This site posed the problem of binding a surface that mixed small nonpolar side chains, aromatic rings and acidic groups with exposed backbone, across both helices and loops. The target was a phage-related protein from Hyphomicrobiales, possibly a single domain of it, and the binder was an antibody Fv. All structures and binding outcomes here were computed, and none came from an assay.

Target sequence: MLKIAHLLKIIDAYRIATGLTDSSVSTYVFNSGKRICNLRKGRGIEVKTFNHAFYWFSDHWPEGVQWPSDIPRPSLKEESVPLSTKALKQQHQQPGRVYGTDSRTN

Starting binder: VH: QVQLVQSGAEVKKPGSSVKVSCKASGGRLSKSLISWVRQAPGQGLEWMGGIFPMHANTNYAQKFQGRVTITADESTSTAYMELSSLRSEDTAVYYCARLIVLGAYDKYLDVWGQGTMVTVSS VL: QSVLTQPPSVSGAPGQRVTISCTGGNSYIGAVYYVHWYQQLPGAAPKLLIYGNTNRASGVPDRFSGSQSGTSASLAITGLQADDEADYYCQSAGSSGWVLFFGGGTQLTVL

Predicted complex (target, then binder):
């Protein structure tokens, strides 16, 4: 199960590779320069926005940069092929918030 | 596999500028981290700067800050390095190379262009 | 003050083993973690040999090997061949941006 700590680890790896600031990455991913700063402060994030971020990083990941090995990388094909949308629609229609509480790095 | 092909040799006068091109093939330039390294005749390698074309963000060595501009054109899969206010000590071979990043202290250049000789003389 | 120090030259006879050292400087950051090695044949661009201290790049024969201990790294070349005559550079990285630090280079002569 993906957690906020996993997303922050992806963000940190992306910043190391690209030299970008939290504010710049936050703007590119979320259209808001403060989202990543708020995540680091322990604020929640809507589940739809959280899931979108993982796909965004997978799709924009630089060549020759290691994706963190303990975090599943979403397939670009997965977003295009649900035969049944009922479970996906319920997830999108009733978004929960995901809160970063665990410092584990697995 | 990614290949980097650079523009040809140039002879420049002091005070002028040079713009070296680096065309990528076999991969997407937009997702490639590109560095520029120079080598004066008979001397070692010196990192100048780099670019991530996807966001056009750059990083320059302090020695070249203010004189170097690195750009990229995704439509032609080409990166550029422009060095201004040329002096005789800027005579060197200029290389572009793809940067691989495995961690904060674990970065290296896996694919190099063939080099572009720039000679600065009056 | 160089970040990475290499001997200016080394030599060996065909079939012999040579090593090239690469040592971190006083104000160095990053040199002790990961060292990479490049071969530059006369008139050619540098070519990656070893990355991450010990990993051979694709197509590099196993007679080339890298090692690291403390503030020092070494490139070992066994079974020397005439075609090994080249300049060899070690390289490390800084923590910020994409800054790379190169050693001064070592000229290998095969006698």
């Amino acid at each position: 199960m993906l957690k906020i700590a996993h997303l922050l680890k992806i963000i940190d790896a992306y910043r190391i590779a690209t030299g970008l600031t939290d504010s710049s990455v936050s703007t590119y991913v979320f259209n808001s320069g403060k989202r990543i700063c708020n995540l680091r402060k322990g604020r929640g994030i809507e589940v739809k926005t959280f899931n979108h971020a993982f796909y965004w990083f997978s799709d924009h990941w630089p060549e020759g940069v290691q994706w963190p090995s303990d975090i599943p990388r979403p397939s670009l094909k997965e977003e295009s092929v649900p035969l049944s949308t009922k479970a996906l629609k319920q997830q999108h229609q009733q978004p929960g918030r995901v809160y970063g509480t665990d410092s584990r790095t697995n | 596999q990614v290949q980097l092909v650079q523009s040809g040799a140039e002879v420049k006068k002091p005070g002028s500028s040079v713009k070296v091109s680096c065309k990528a093939s076999g991969g997407r330039l937009s997702k490639s981290l590109i560095s520029w390294v120079r080598q004066a005749p008979g001397q070692g390698l010196e990192w100048m700067g780099g670019i991530f074309p996807m966001h056009a963000n750059t990083n320059y060595a302090q020695k070249f800050q203010g004189r170097v501009t690195i750009t990229a054109d995704e439509s032609t899969s080409t990166a550029y390095m422009e060095l201004s206010s040329l002096r005789s000590e800027d005579t060197a071979v200029y290389y572009c190379a793809r940067l691989i990043v495995l961690g904060a202290y674990d970065k290296y250049l896996d694919v190099w262009g063939q080099g572009t000789m720039v000679t600065v003389s009056s | 003050q160089s970040v990475l120090t290499q001997p200016p030259s080394v030599s060996g006879a065909p079939g012999q083993r040579v090593t090239i050292s690469c040592t971190g400087g006083n104000s160095y950051i990053g040199a002790v973690y990961y060292v990479h090695w490049y071969q530059q044949l006369p008139g050619a661009a540098p070519k990656l040999l070893i990355y991450g201290n010990t990993n051979r790049a694709s197509g590099v024969p196993d007679r080339f090997s890298g090692s690291q201990s403390g503030t020092s790294a070494s490139l070992a070349i066994t079974g020397l061949q005439a075609d090994d005559e080249a300049d060899y550079y070690c390289q490390s990285a800084g923590s910020s941006g994409w800054v790379l630090f190169f050693g001064g280079g070592t000229q290998l002569t095969v006698l």

Heavy- and light-chain residues carry the prefixes H: and L:, and target residues carry none. Numbering is sequential along each chain and follows no antibody scheme.

In the starting model, CDR-H2 lay against Tyr14, Thr18, Leu20, Tyr28, Trp56, His60 and Pro62. CDR-H1 met Asp59, Pro62 and Glu63, CDR-H3 met Ala17, Glu63 and Gly64, and CDR-L3 reached Ala17 and Thr18. Each trial was compared with the parent sequence, meaning the best design up to that point.

The first trial, lysine in place of H:His55, was predicted to bind far more weakly than the parent sequence. This CDR-H2 histidine had hydrogen-bonded to Tyr14 and nestled against Leu20, Tyr28 and Trp56, whereas the variant could not be placed reliably. A flexible, charged chain was probably a poor match for such hydrophobic surroundings.

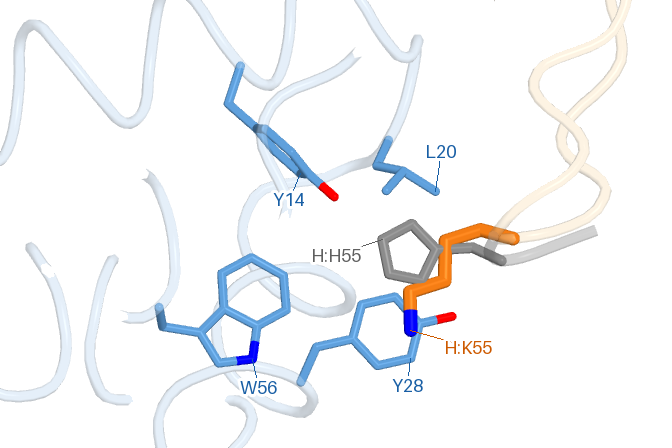
Lysine in place of H:His55 near Tyr14, Leu20, Tyr28 and Trp56, with the old side chain in gray, the new one in orange and target residues in blue. In every panel, a dashed line is a polar contact in that particular model; the text follows the consensus of the predictions, so the two can differ.

Introducing threonine in place of H:Leu33 and methionine in place of H:Phe52 gave much looser predicted binding. H:Leu33, in CDR-H1, had rested on Pro62, and H:Phe52, in CDR-H2, on both Thr18 and Pro62. No dependable model of the complex emerged. Both nonpolar partners of the proline had changed at once, so their effects could not be separated.

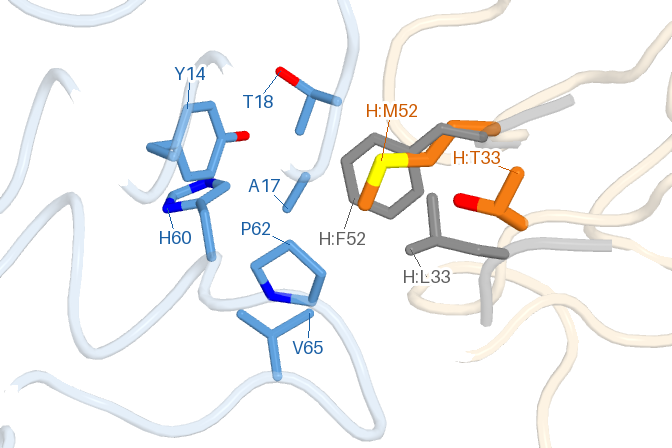
Threonine in place of H:Leu33 and methionine in place of H:Phe52, with Thr18, Pro62 and neighboring target residues.

The binder bearing isoleucine in place of H:Phe52 was predicted to engage the target far less tightly than the parent sequence. Its position on the target was uncertain. Aromatic faces stack well against proline, and a shorter, branched side chain may have been unable to span Thr18 and Pro62.

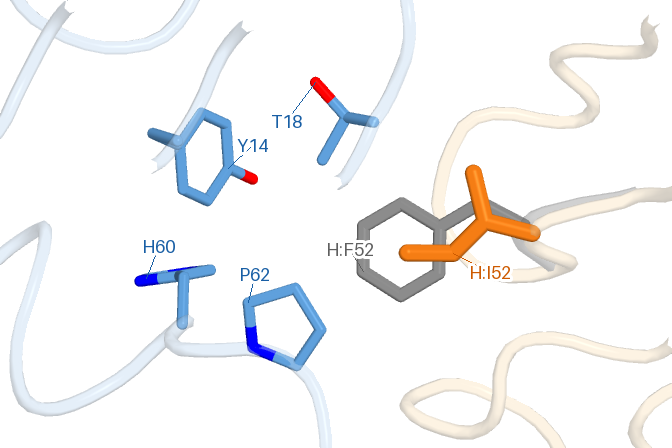
Isoleucine in place of H:Phe52, with Tyr14, Thr18, His60 and Pro62.

With glycine in place of H:Asp110, predicted binding was stronger than for the parent sequence, and the substitution was carried forward. Neither residue at this CDR-H3 position made lasting contact with the target. Elsewhere, H:Val101 gained packing against Val65, while H:Ser32 lost its hydrogen bond to Glu63. Removing a charge and freeing the backbone may have let the loop settle differently, but the contacts did not establish a cause.

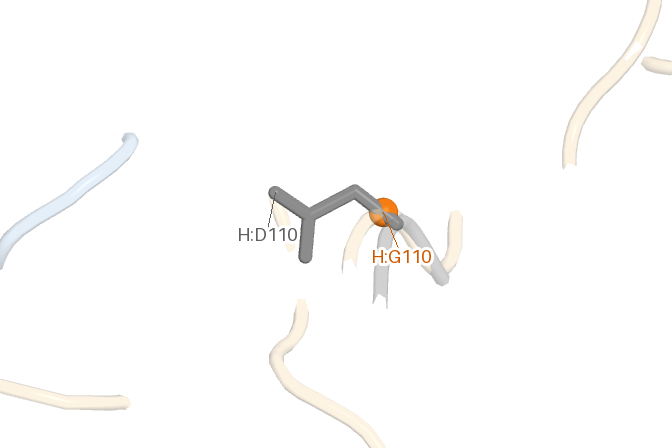
Glycine in place of H:Asp110, with no target residue near enough to be drawn.

Putting phenylalanine in place of H:Val101 loosened predicted binding. The valine, in CDR-H3, had packed against Ala17 and Val65 and formed backbone-to-backbone hydrogen bonds with Gly64 and Gln66. Phenylalanine kept the packing and the Gly64 bond but lost the Gln66 bond, although H:Ser32 regained its bond to Glu63. The bulkier ring probably disturbed the pairing of the two backbones.

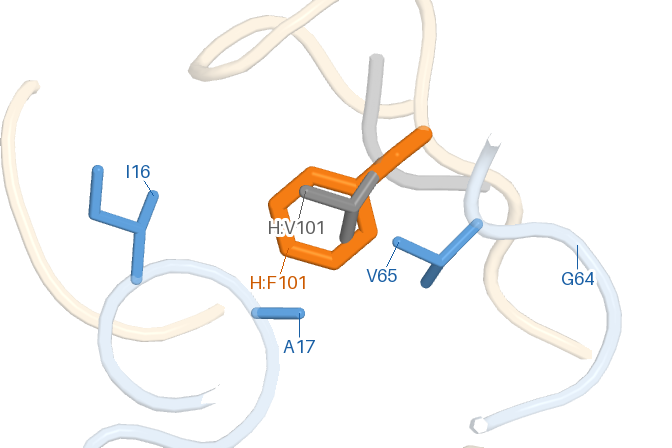
Phenylalanine in place of H:Val101, with Ile16, Ala17, Gly64 and Val65.

A binder carrying proline in place of H:Gly103 and leucine in place of H:Ala104 was expected to hold the target far less tightly than the parent sequence. In CDR-H3, the glycine had grazed Ile16 and the alanine had packed against it. The proline lay against Gln66 instead, and the leucine found no stable partner. Added rigidity or bulk may have drawn the loop off Ile16, though neither substitution was tested alone.

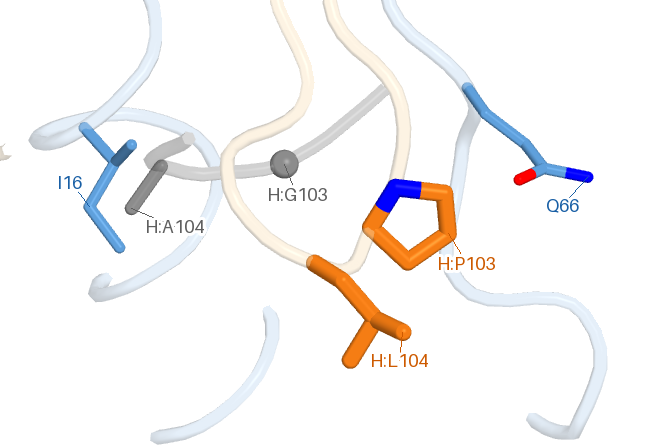
Proline in place of H:Gly103 and leucine in place of H:Ala104, with Ile16 and Gln66.

Aspartate in place of H:Leu33, together with leucine in place of H:Phe52, was far weaker than the parent sequence in the prediction. No trustworthy binding arrangement replaced the old packing on Thr18 and Pro62. A carboxylate at a nonpolar contact near acidic Glu63 could have been costly, as could the loss of the ring.

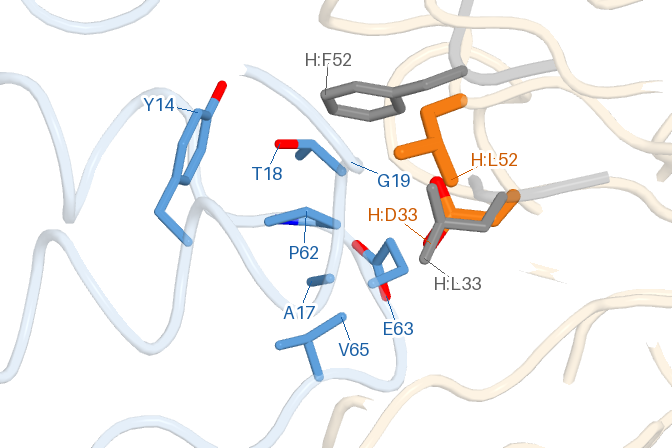
Aspartate in place of H:Leu33 and leucine in place of H:Phe52, overlaid on the earlier design's pose near Thr18, Pro62 and Glu63.

Introducing isoleucine in place of H:Phe52, now alongside H:Gly110, again gave much looser predicted binding. This time the model was interpretable: isoleucine still reached Pro62 but no longer Thr18, and H:His55 lost its packing against Trp56. The phenyl ring thus appeared both to bridge two target residues and to help seat the rest of CDR-H2.

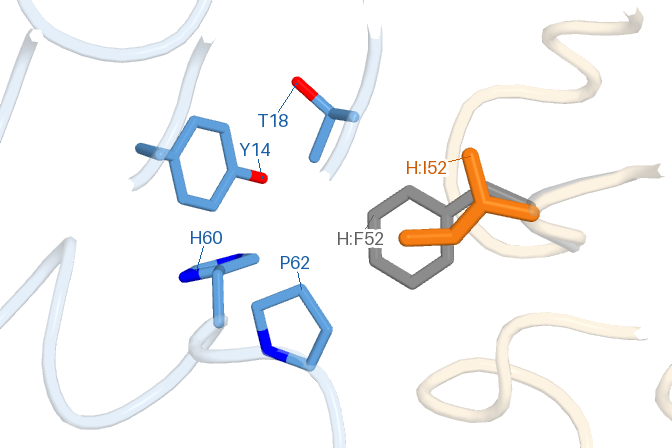
Isoleucine in place of H:Phe52 in the H:Gly110 background, with Tyr14, Thr18, His60 and Pro62.

The binder bearing glycine in place of H:Phe52 was modelled as engaging the target far less tightly than the parent sequence, and it could not be positioned with confidence. Glycine offered no side chain to cover Thr18 and Pro62, and may also have made the loop more mobile.

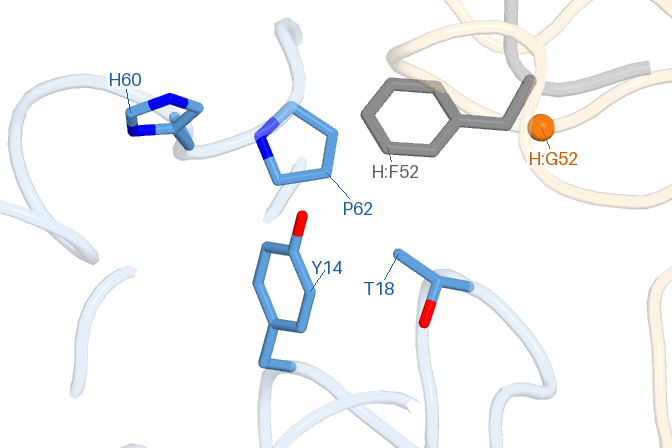
Glycine in place of H:Phe52, overlaid on the earlier design's pose with Tyr14, Thr18, His60 and Pro62.

For proline in place of H:Leu33, predicted binding was far weaker than for the parent sequence. The way this variant met the target was unresolved. Proline has less reach than leucine and constrains the backbone, and either feature could have disrupted the contact with Pro62.

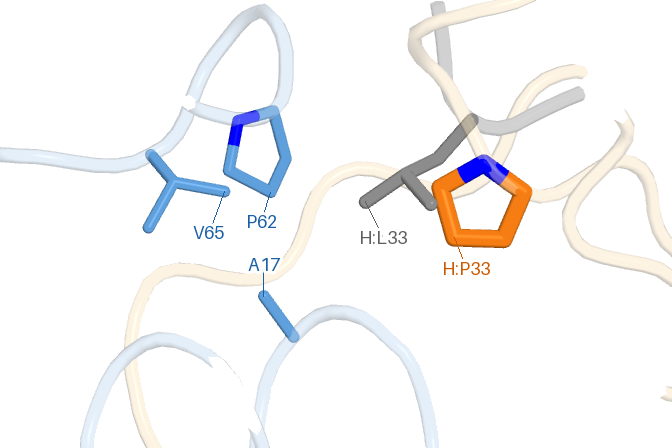
Proline in place of H:Leu33, with Ala17, Pro62 and Val65.

Bringing in methionine in place of H:Leu33 and phenylalanine in place of H:His55 led to looser predicted binding. Methionine kept the Pro62 contact and added Ala17, and H:Ser32 recovered its bond to Glu63. Phenylalanine packed among Tyr14, Leu20, Tyr28 and Trp56 but could not hydrogen-bond to Tyr14. That missing bond was a plausible cause, although the methionine may have contributed.

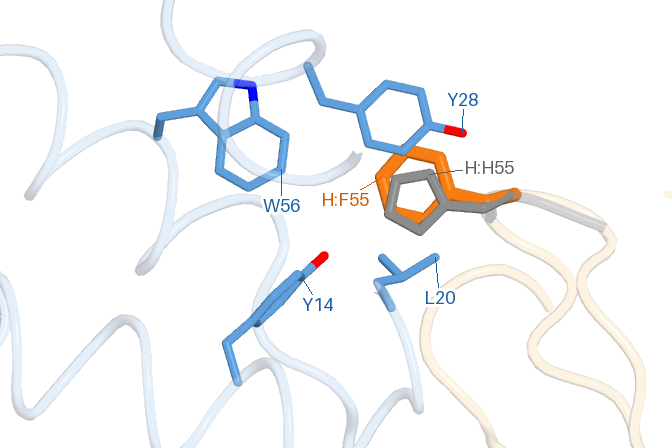
Phenylalanine in place of H:His55, with the old binder overlaid on the new pose beside Tyr14, Leu20, Tyr28 and Trp56.

The binder with isoleucine in place of H:Leu99 was predicted to engage the target about as tightly as the parent sequence, and the leucine was kept. This CDR-H3 residue had only brushed Glu63, and isoleucine brushed Glu63 and Gly64. Exchanging isomers at so marginal a contact apparently mattered little.

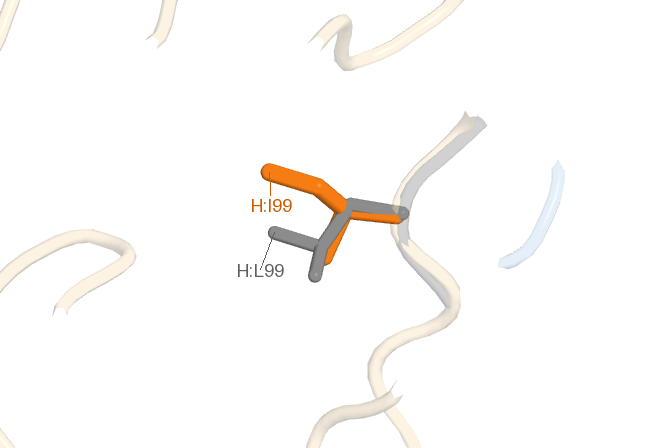
Isoleucine in place of H:Leu99, with no target residue near enough to be drawn.

Methionine in place of L:Trp98 came out stronger in predicted binding and joined the parent sequence. The CDR-L3 tryptophan had hydrogen-bonded to the Ala17 backbone and packed against Thr18, whereas methionine only skimmed both. However, H:Leu33 gained packing on Ala17, H:His55 gained packing on Tyr14, and H:Lys107 formed a hydrogen bond to the Ile16 backbone. Removing the bulky indole may have let the heavy chain sit closer.

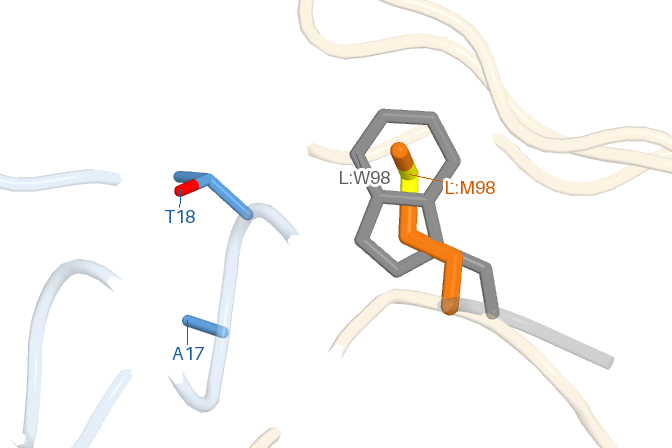
Methionine in place of L:Trp98, with Ala17 and Thr18.

Introducing leucine in place of H:Ser32 and phenylalanine in place of H:Tyr108 tightened predicted binding, and both were carried forward. The CDR-H1 serine had made only slight contact with Glu63, while leucine packed against it, plausibly along its nonpolar carbons. H:Arg98 exchanged its salt bridge with Glu63 for a hydrogen bond to that residue's backbone. Neither aromatic residue at position 108, in CDR-H3, touched the target consistently, but an indirect effect remained possible, so neither substitution could be credited alone.

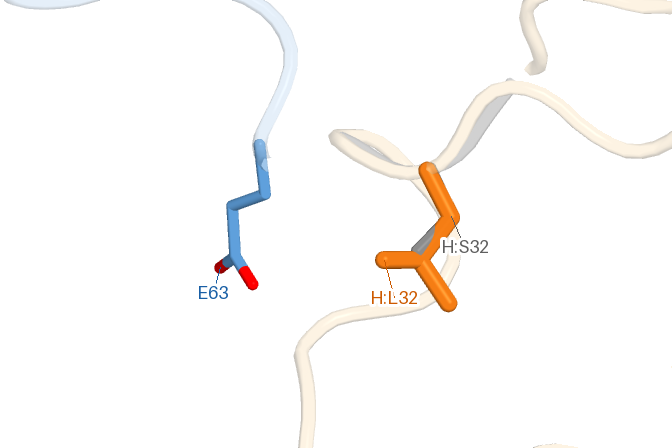
Leucine in place of H:Ser32, with Glu63.

The binder bearing tyrosine in place of H:Leu33 was predicted to engage the target far less tightly than the parent sequence. Leucine had by then been packing against both Ala17 and Pro62, and the variant yielded no credible arrangement. The large phenol ring probably did not fit between them.

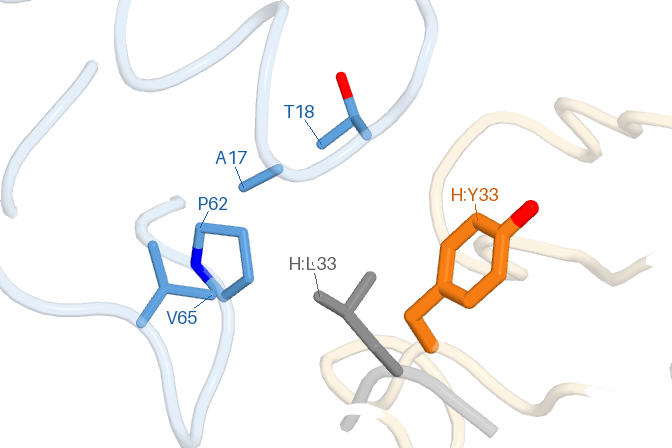
Tyrosine in place of H:Leu33, with Ala17, Thr18, Pro62 and Val65.

The best design overall carried leucine in place of H:Ser32, phenylalanine in place of H:Tyr108, glycine in place of H:Asp110 and methionine in place of L:Trp98. It was predicted to bind far more strongly than the starting design, with a confidently modelled interface.

Final binder: VH: QVQLVQSGAEVKKPGSSVKVSCKASGGRLSKLLISWVRQAPGQGLEWMGGIFPMHANTNYAQKFQGRVTITADESTSTAYMELSSLRSEDTAVYYCARLIVLGAYDKFLGVWGQGTMVTVSS VL: QSVLTQPPSVSGAPGQRVTISCTGGNSYIGAVYYVHWYQQLPGAAPKLLIYGNTNRASGVPDRFSGSQSGTSASLAITGLQADDEADYYCQSAGSSGMVLFFGGGTQLTVL

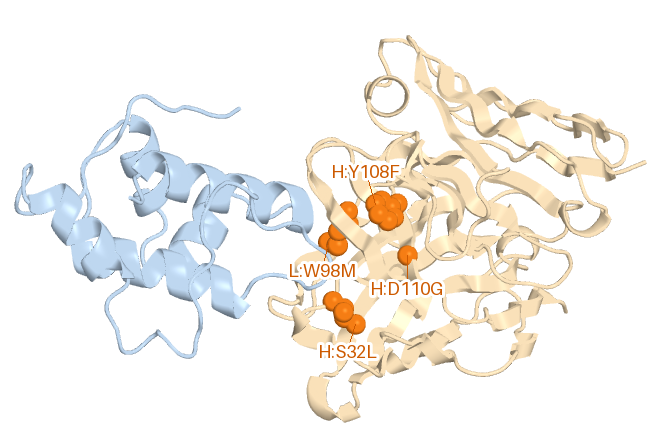
The whole final complex, with the target in pale blue, the binder in pale orange and the side chains that differ from the start as orange spheres.

The predictions favored a closely fitted nonpolar core: the aromatic ring of H:Phe52 across Thr18 and Pro62, and the mid-sized H:Leu33 between Ala17 and Pro62. Beside Tyr14, Leu20, Tyr28 and Trp56, they favored H:His55, a ring able both to pack and to hydrogen-bond. In CDR-H3, they favored compact H:Val101, paired with the Gly64 and Gln66 backbone, and small H:Gly103 and H:Ala104 near Ile16. Bonds to target backbone from H:Lys31, H:Asn57, H:Arg98, H:Lys107, L:Ser96 and L:Gly97 surrounded this core. At its edges, the predictions preferred flexible L:Met98, H:Gly110, and H:Leu32 together with H:Phe108. They argued against non-aromatic replacements for H:Phe52, proline or tyrosine for H:Leu33, lysine for H:His55, and extra bulk at H:Val101 or the H:Gly103–H:Ala104 pair.